Biochemist: The target is a KTSC domain-containing protein from Polaribacter atrinae, possibly just one domain of it: MKKKYLLIVILFLSFNTFSQKTKCEDLIKYAKEESFYNEEISSYELSESSWLKKVKAYHFRNNSTLIIAEIKLKNSYETKKYVFCGVSFDTWVIFKTSVNQHNTTYGERFHKYIFNNKCDCN

The starting binder is a nanobody, numbered sequentially along its chain: QVQLVESGGGLVQAGGSLRLSCAASRSDVNVLLIGWYRQAPGKQRELVADIAKDGKIKYADSVKGRFTIARDNAKNTAYLQMNSLKPEDTAVYYCNAYLSSLSGQQLWGQGTQVTVSS

Modelled complex:
Amino acid sequence: MKKKYLLIVILFLSFNTFSQKTKCEDLIKYAKEESFYNEEISSYELSESSWLKKVKAYHFRNNSTLIIAEIKLKNSYETKKYVFCGVSFDTWVIFKTSVNQHNTTYGERFHKYIFNNKCDCN
Amino acid sequence: QVQLVESGGGLVQAGGSLRLSCAASRSDVNVLLIGWYRQAPGKQRELVADIAKDGKIKYADSVKGRFTIARDNAKNTAYLQMNSLKPEDTAVYYCNAYLSSLSGQQLWGQGTQVTVSS
Repeated sequence: MKKKYLLIVILFLSFNTFSQKTKCEDLIKYAKEESFYNEEISSYELSESSWLKKVKAYHFRNNSTLIIAEIKLKNSYETKKYVFCGVSFDTWVIFKTSVNQHNTTYGERFHKYIFNNKCDCN
Repeated sequence: QVQLVESGGGLVQAGGSLRLSCAASRSDVNVLLIGWYRQAPGKQRELVADIAKDGKIKYADSVKGRFTIARDNAKNTAYLQMNSLKPEDTAVYYCNAYLSSLSGQQLWGQGTQVTVSS
């Protein structure tokens, strides 16, 4: 693993680091290169949400998932891209399938399982 | 409910070969990643080899050139061919898979003992 990507992996697991803050684009590049699988929640499935416009997940061997979401800014047509870390494969599946949460929306489950797990990147 | 069915371990002399199998118990699941970890007494469990749905393979450095992993997507089965076995390969080998069925899950097999004698 390249040193740059090793530092990114350490930041996924660290509570606190005073080294250089990782660029979110470097996390995305790592996910595209190192994940064993990626998948996307379809725009049809998200069509009911007023704020959650795109969700894509990258799954890694360490039972972690990096998630990229496009979230609508308040009172705007514009969306902002956010990167989420620290979500396990099993948590992703609970979010995706609602297997234990009948009558919930993708937005409600995203808020419950993913939203508070923003990566520490800029 | 899906299980990983393992076979193929045993006792072999150094320099010998073994072949491990791991199959998902249902054919209607999508196996995203399947492979083996191993754990020797007193050691951490370590990746040996795995193979993704798209055919990408990862090997531990310690087994490169000696072990070969393959999968048969029609049977949802992976095979680990282990050649030029060394006493250091002695461990319990655990099949591990990530499934993308409706209930999607990471699964572990029960483990199979591989013992390589001098």

How does it sit?

Structural biologist: All structures and binding outcomes here are computed predictions, not measurements. In the binder's CDR1, L32 rests against target F36, Y37 and F89, and L33 against F36 and R61. In CDR2, D50 forms a salt bridge with target R61, which also has the binder's like-charged K58 beside it. In CDR3, Y98 lies against target F36, N63 and F89 and hydrogen-bonds to the backbone of R61 and N63, while Q106 meets N63. Each round is compared with the incumbent, the best design so far.

Biochemist: What comes of the binder replacements L to K at position 32 and D to E at 50?

Structural biologist: Predicted affinity falls. The binder shifts: K32 leaves the aromatic patch for target V99, and E50 trades R61 for K96, ending up near the like-charged E39. Lysine may suit those rings poorly, but either replacement could be responsible.

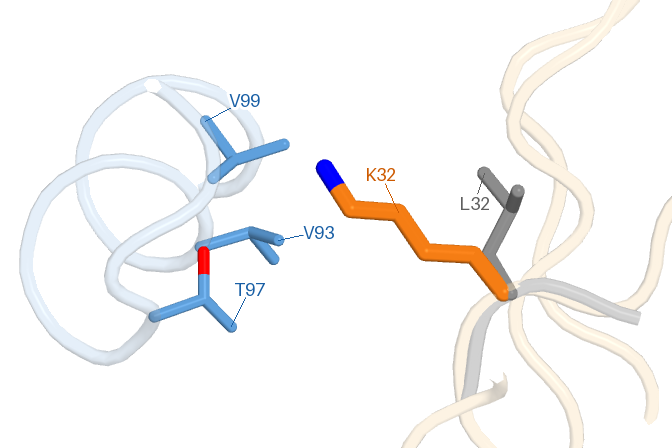
L to K at position 32 near target V93, T97 and V99, with the old binder laid onto the new pose (old side chain gray, new orange, target blue). Dashes in these pictures mark polar contacts in a single prediction; the text goes by what most predictions agree on, which may be fewer bonds.

Biochemist: And L to R at 33 with Q to D at 105?

Structural biologist: A large predicted loss, with no reliable placement of the binder. Arginine would bring positive charge toward target R61, and aspartate negative charge toward target D90, so repulsion is plausible.

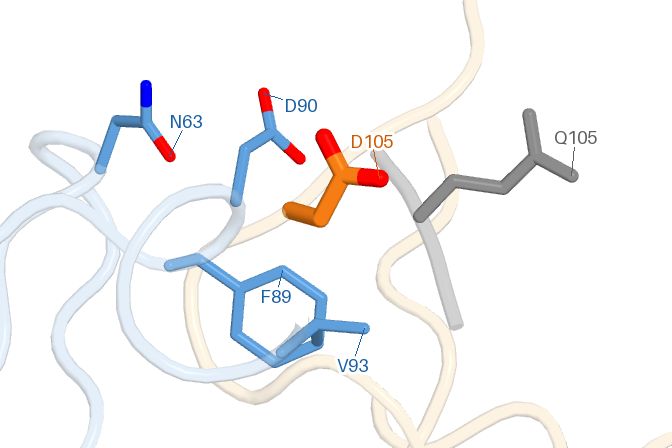
Q to D at 105, laid onto the earlier pose, with target N63, F89, D90 and V93.

Biochemist: What about G to R at 55, L to G at 102 and G to Y at 104?

Structural biologist: Predicted affinity falls sharply. Positions 55 and 102 sit clear of the target. Y104 reaches target Y37, F89, W92 and V93 and hydrogen-bonds to E39, but binder L32 loses F89 and Y98 loses N63. The new ring may displace existing contacts.

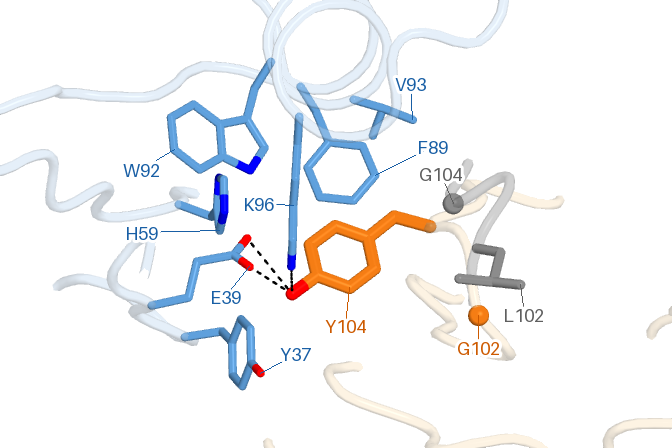
G to Y at 104 and L to G at 102, with target Y37, E39, F89, W92 and V93.

Biochemist: Next, L to F at 33, D to E at 50 and S to D at 100?

Structural biologist: The predicted effect is strongly negative, and the pose becomes uncertain. The first two enlarge side chains that met target R61, and the third puts an acid near target E39. Crowding or repulsion could explain it.

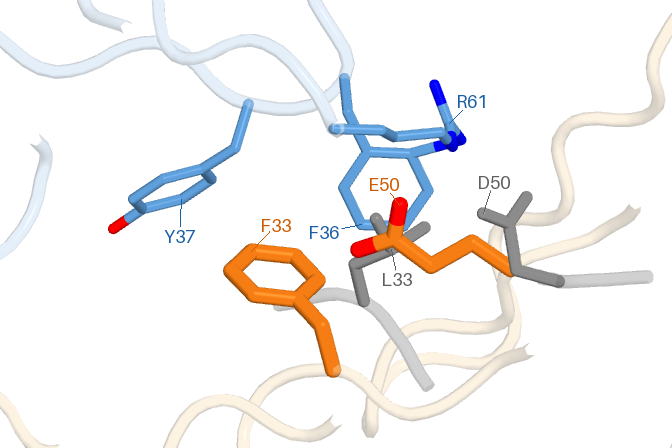
L to F at 33 and D to E at 50, with target F36, Y37 and R61.

Biochemist: How about L to A at 32 with L to F at 99?

Structural biologist: The pair is predicted to weaken binding greatly, leaving no dependable pose. Binder L99 only grazed target F89, whereas L32 covered the aromatic patch, which alanine is probably too small to do.

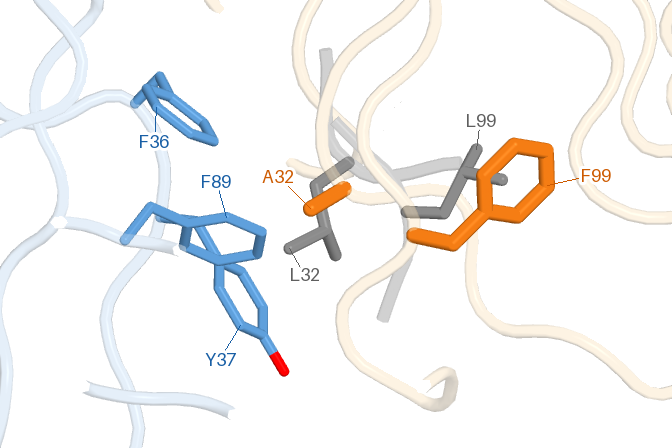
L to A at 32 and L to F at 99, with target F36, Y37 and F89.

Biochemist: And Y to N at 98 with S to G at 100?

Structural biologist: A steep predicted loss, with the binder's position unresolved. Asparagine lacks the ring and reach that let Y98 span target F36, F89 and the backbone around R61. Glycine may also loosen CDR3.

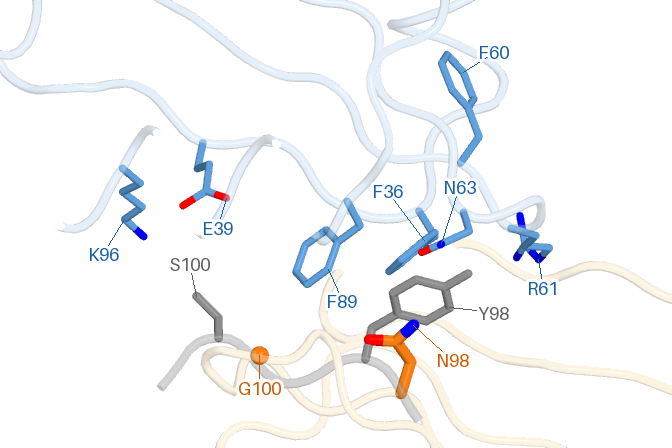
Y to N at 98 and S to G at 100, with target F36, R61, N63 and F89.

Biochemist: What of L to V at 33, L to I at 99 and L to V at 102?

Structural biologist: Predicted affinity drops heavily, and no trustworthy pose emerges. Only L33 had substantial contact, with target F36 and R61. All three replacements branch next to the backbone, which might alter the loops despite keeping them hydrophobic.

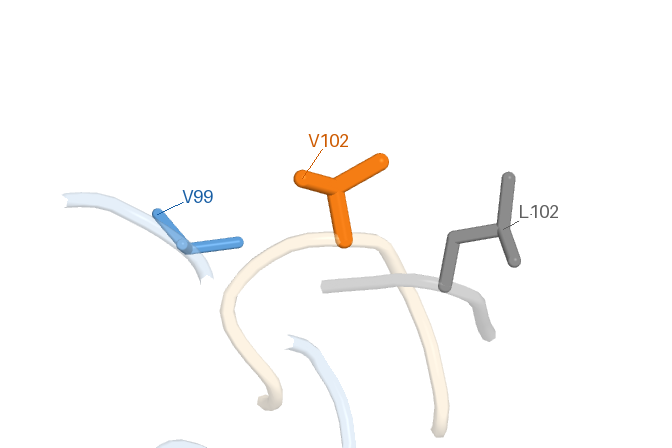
L to V at 102, with target V99.

Biochemist: Then L to G at 102 with Q to H at 106?

Structural biologist: A predicted gain, and both enter the incumbent. H106 keeps the contact with target N63 and adds a hydrogen bond to D90 involving backbone, while G102 gives up only a faint touch on T97. CDR3 may settle more comfortably, though neither replacement earns the credit alone.

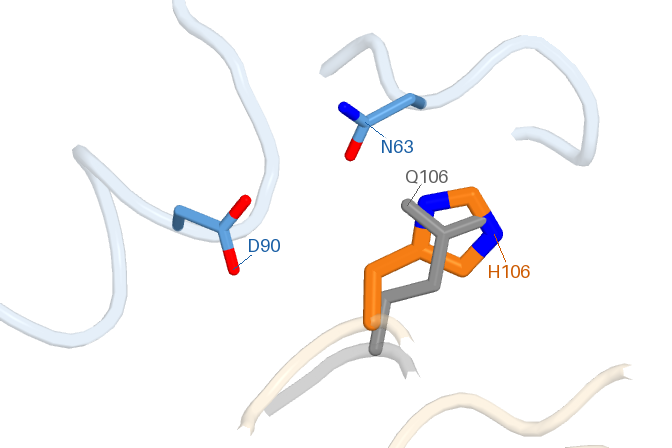
Q to H at 106, with target N63 and D90.

Biochemist: What follows from L to I at 32 and Y to R at 98?

Structural biologist: The predicted effect is negative. I32 stays on the aromatic patch. R98 still meets target F36 and F89 and bonds to backbone, now at F60 and R61, but it loses N63, and binder H106 loses N63 and D90. New contacts from binder N30, A52 and K56 apparently cannot compensate.

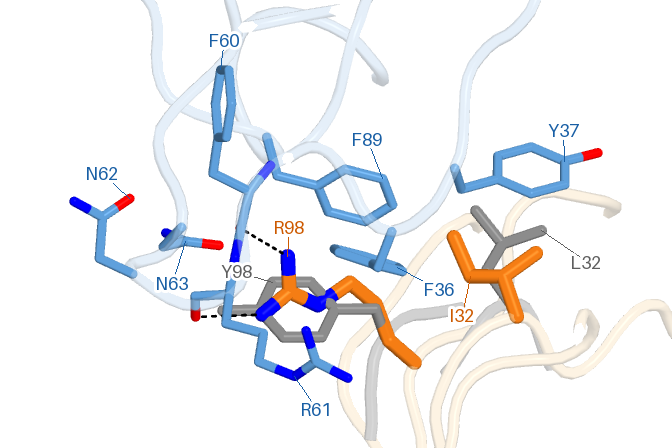
Y to R at 98 and L to I at 32, with target F36, Y37, F60, R61 and F89.

Biochemist: And L to Y at 32, K to I at 53 and K to G at 56?

Structural biologist: Predicted affinity rises, so all three are carried forward. Beyond leucine's contacts with target Y37 and F89, Y32 reaches F36, E39 and H59 and hydrogen-bonds to E39. A ring tipped with a hydroxyl seems well suited to an aromatic patch with a polar rim. Binder I53 and D54 now meet Y37, and S100 meets V93. G56 stays off the target, and H106 loses its contacts.

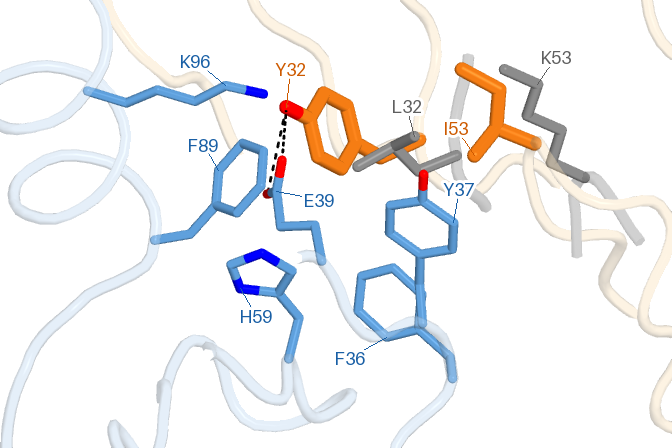
L to Y at 32 and K to I at 53, with target F36, Y37, E39, H59 and F89.

Biochemist: What about S to G at 100 with G to L at 102?

Structural biologist: A large predicted loss, without a credible pose. In the incumbent, S100 rests on target V93 and G102 makes a backbone hydrogen bond with T97. Moving the glycine may disturb the loop shape behind both.

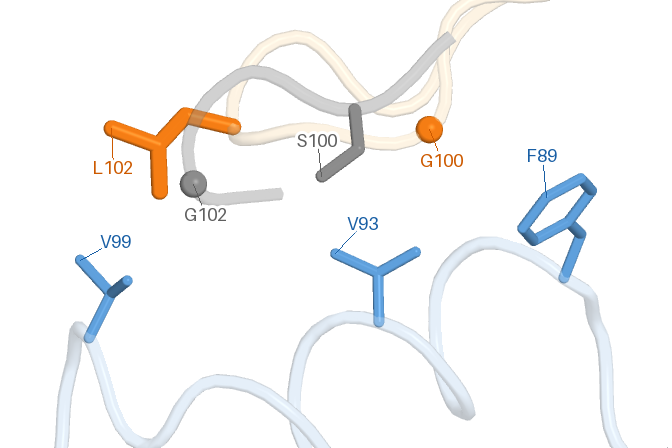
G to L at 102 and S to G at 100, with target F89, V93 and V99.

Biochemist: And I to K at 53 with L to F at 99?

Structural biologist: Predicted affinity is essentially unchanged, and the incumbent stays. K53 lies against target Y37 as isoleucine did, presumably through its hydrocarbon stem, and F99 still only brushes F89. Both positions look tolerant here.

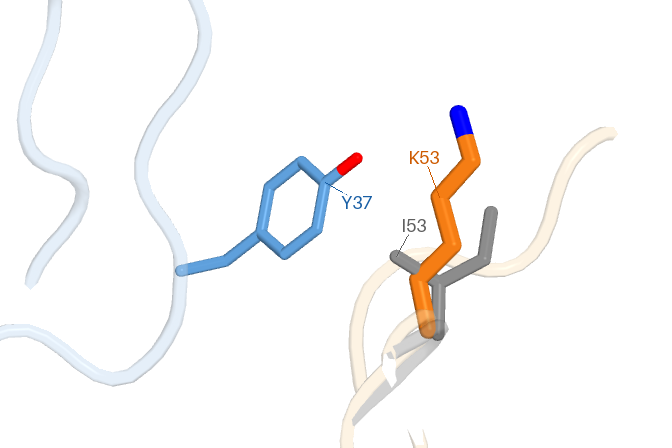
I to K at 53, with target Y37.

Biochemist: How do D to T at 50 and Y to L at 98 fare?

Structural biologist: They are predicted to weaken binding severely. The binder repositions, with T50 hydrogen-bonding to target N63 and L98 lying against Y37 and F89. Gone are the salt bridge to R61 and the tyrosine's backbone bonds, which probably helped fix the orientation.

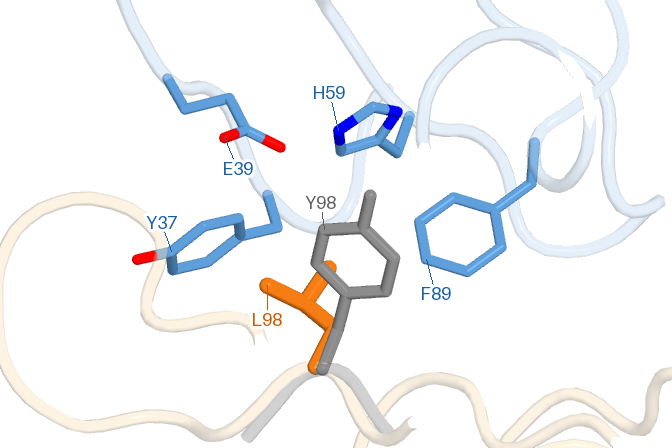
Y to L at 98, with the old binder laid onto the new pose, near target Y37, E39, H59 and F89.

Biochemist: Now G to Y at 102, S to T at 103 and G to P at 104?

Structural biologist: Predicted affinity falls a long way. The glycines' backbone hydrogen bonds with target T97 and D90 vanish, and T103 merely skims V99. Binder H106 regains its contacts, but D54 and S100 lose theirs. Proline restricts the backbone and has no amide hydrogen, so the turn may be reshaped.

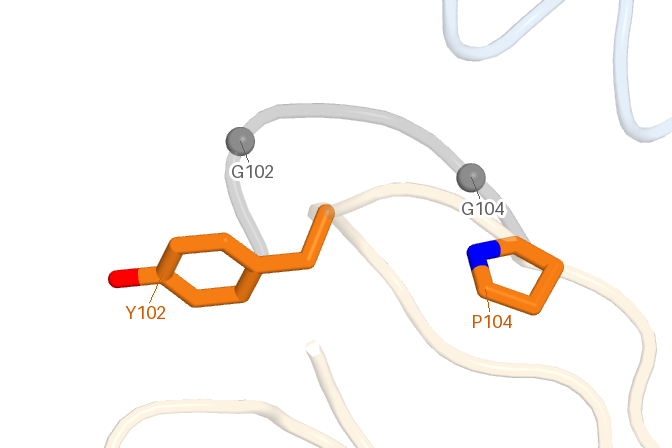
G to P at 104 and G to Y at 102, with the old binder laid onto the new pose and no target residue close enough to draw.

Biochemist: What about Y to F at 98, S to I at 100 and G to F at 104?

Structural biologist: The predicted effect is heavily negative. F98 keeps the ring contacts but, lacking a hydroxyl, loses the bonds to the target backbone. F104 swaps its hydrogen bond with D90 for contact with N63, F89 and D90, and I100 stays on V93. Binder Y32 also loses E39 and H59. Added hydrophobic surface seems a poor exchange for those bonds.

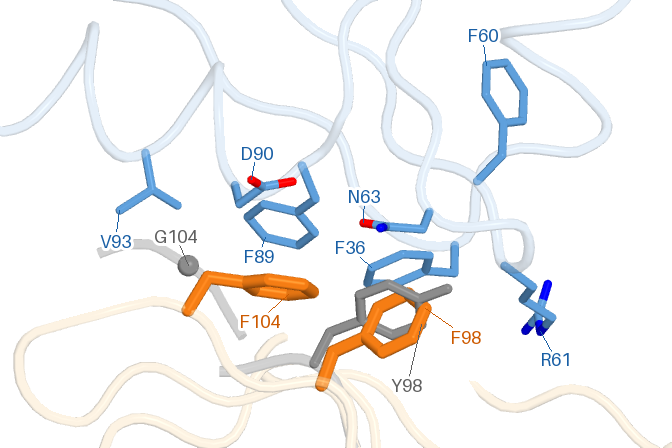
Y to F at 98 and G to F at 104, with target F36, R61, N63, F89 and D90.

Biochemist: And S to I at 100 with Q to L at 105?

Structural biologist: This pair is predicted to strengthen binding and joins the incumbent. I100 touches target F89 as well as V93, a nonpolar stretch of helix that should suit isoleucine. L105 remains only lightly on F89, and binder G102 loses its bond with T97. The contacts point toward I100, without isolating it.

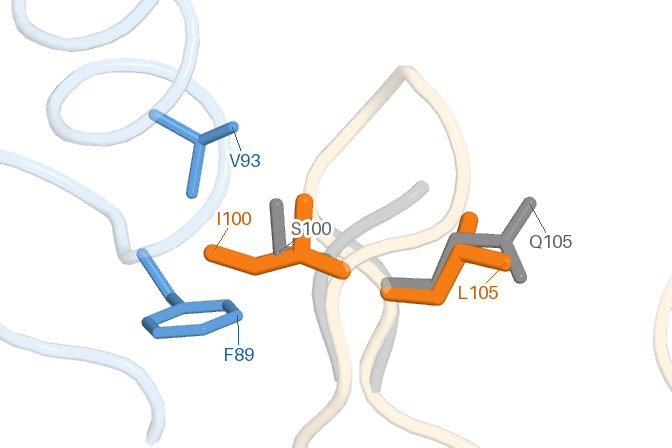
S to I at 100 and Q to L at 105, with target F89 and V93.

Biochemist: What comes of L to I at 33 with Y to A at 98?

Structural biologist: A major predicted loss, and the docking becomes unreliable. Alanine removes the ring and hydroxyl that engaged target F36, R61, N63 and F89. Isoleucine may also fit F36 differently from leucine.

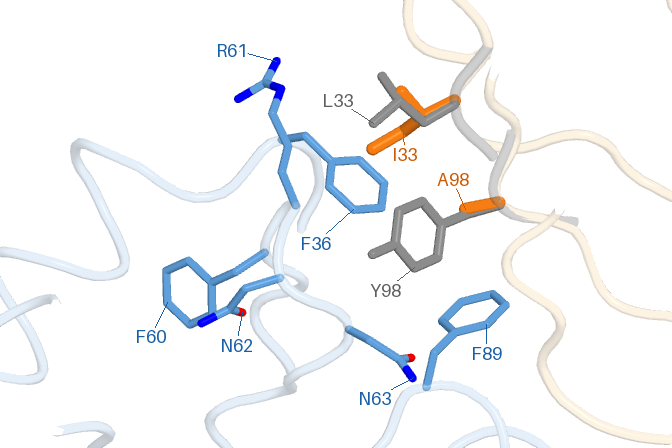
Y to A at 98 and L to I at 33, laid onto the earlier pose, with target F36, R61, N63 and F89.

Biochemist: And Y to I at 32 with D to E at 50?

Structural biologist: Predicted affinity plunges, with no convincing pose. Isoleucine cannot make the hydrogen bonds Y32 now has with target E39 and K96, and glutamate's extra length may misalign the salt bridge to R61.

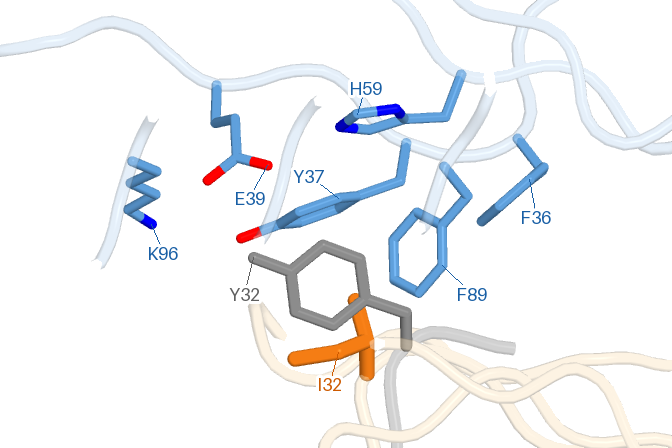
Y to I at 32, with target Y37, E39, H59, F89 and K96.

Biochemist: What about L to F at 33 with S to G at 103?

Structural biologist: The predicted loss is large. F33 keeps target F36 and adds R61, while G103 remains in slight contact with D90 and V93. These contacts do not explain the result.

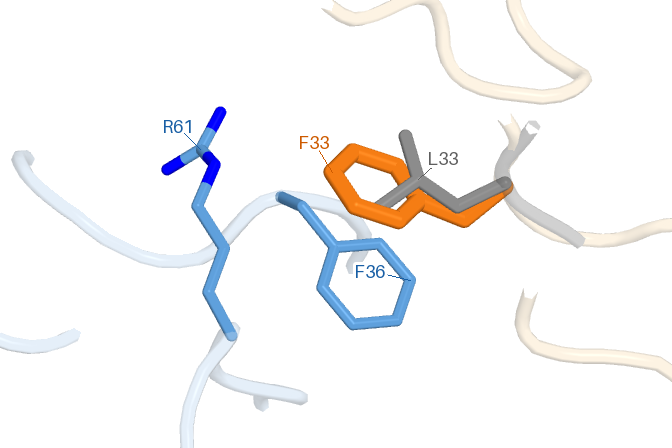
L to F at 33, with target F36 and R61.

Biochemist: Which design comes out best overall?

Structural biologist: The incumbent carrying Y32, I53, G56, I100, G102, L105 and H106. Its predicted affinity is far above the starting design's, and its interface is modelled with confidence.

Its sequence is: QVQLVESGGGLVQAGGSLRLSCAASRSDVNVYLIGWYRQAPGKQRELVADIAIDGGIKYADSVKGRFTIARDNAKNTAYLQMNSLKPEDTAVYYCNAYLISGSGLHLWGQGTQVTVSS

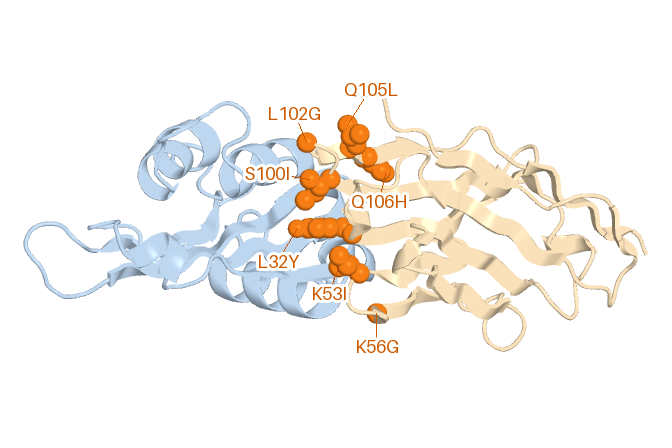
The final complex, with the target pale blue, the binder pale orange and side chains that differ from the start as orange spheres.

Biochemist: So what does this target want from a binder?

Structural biologist: The predictions favor covering target F36, Y37 and F89 while satisfying the polar groups around them. That means tyrosine at binder position 98, bonding to the backbone of R61 and N63, and tyrosine at 32, bonding to E39 and K96. They also favor leucine at 33 against F36, aspartate at 50 opposite R61, isoleucine at 100 against F89 and V93, and glycines at 102 and 104, the latter bonding with D90. Binder A52, I53 and D54 extend the cover over F36 and Y37, with some latitude at 53.

They disfavor small or charged residues at 32, bulk or proline at 104, and every replacement tried at 33, 50 and 98. Since replacements always came in groups, each single-position preference remains an inference.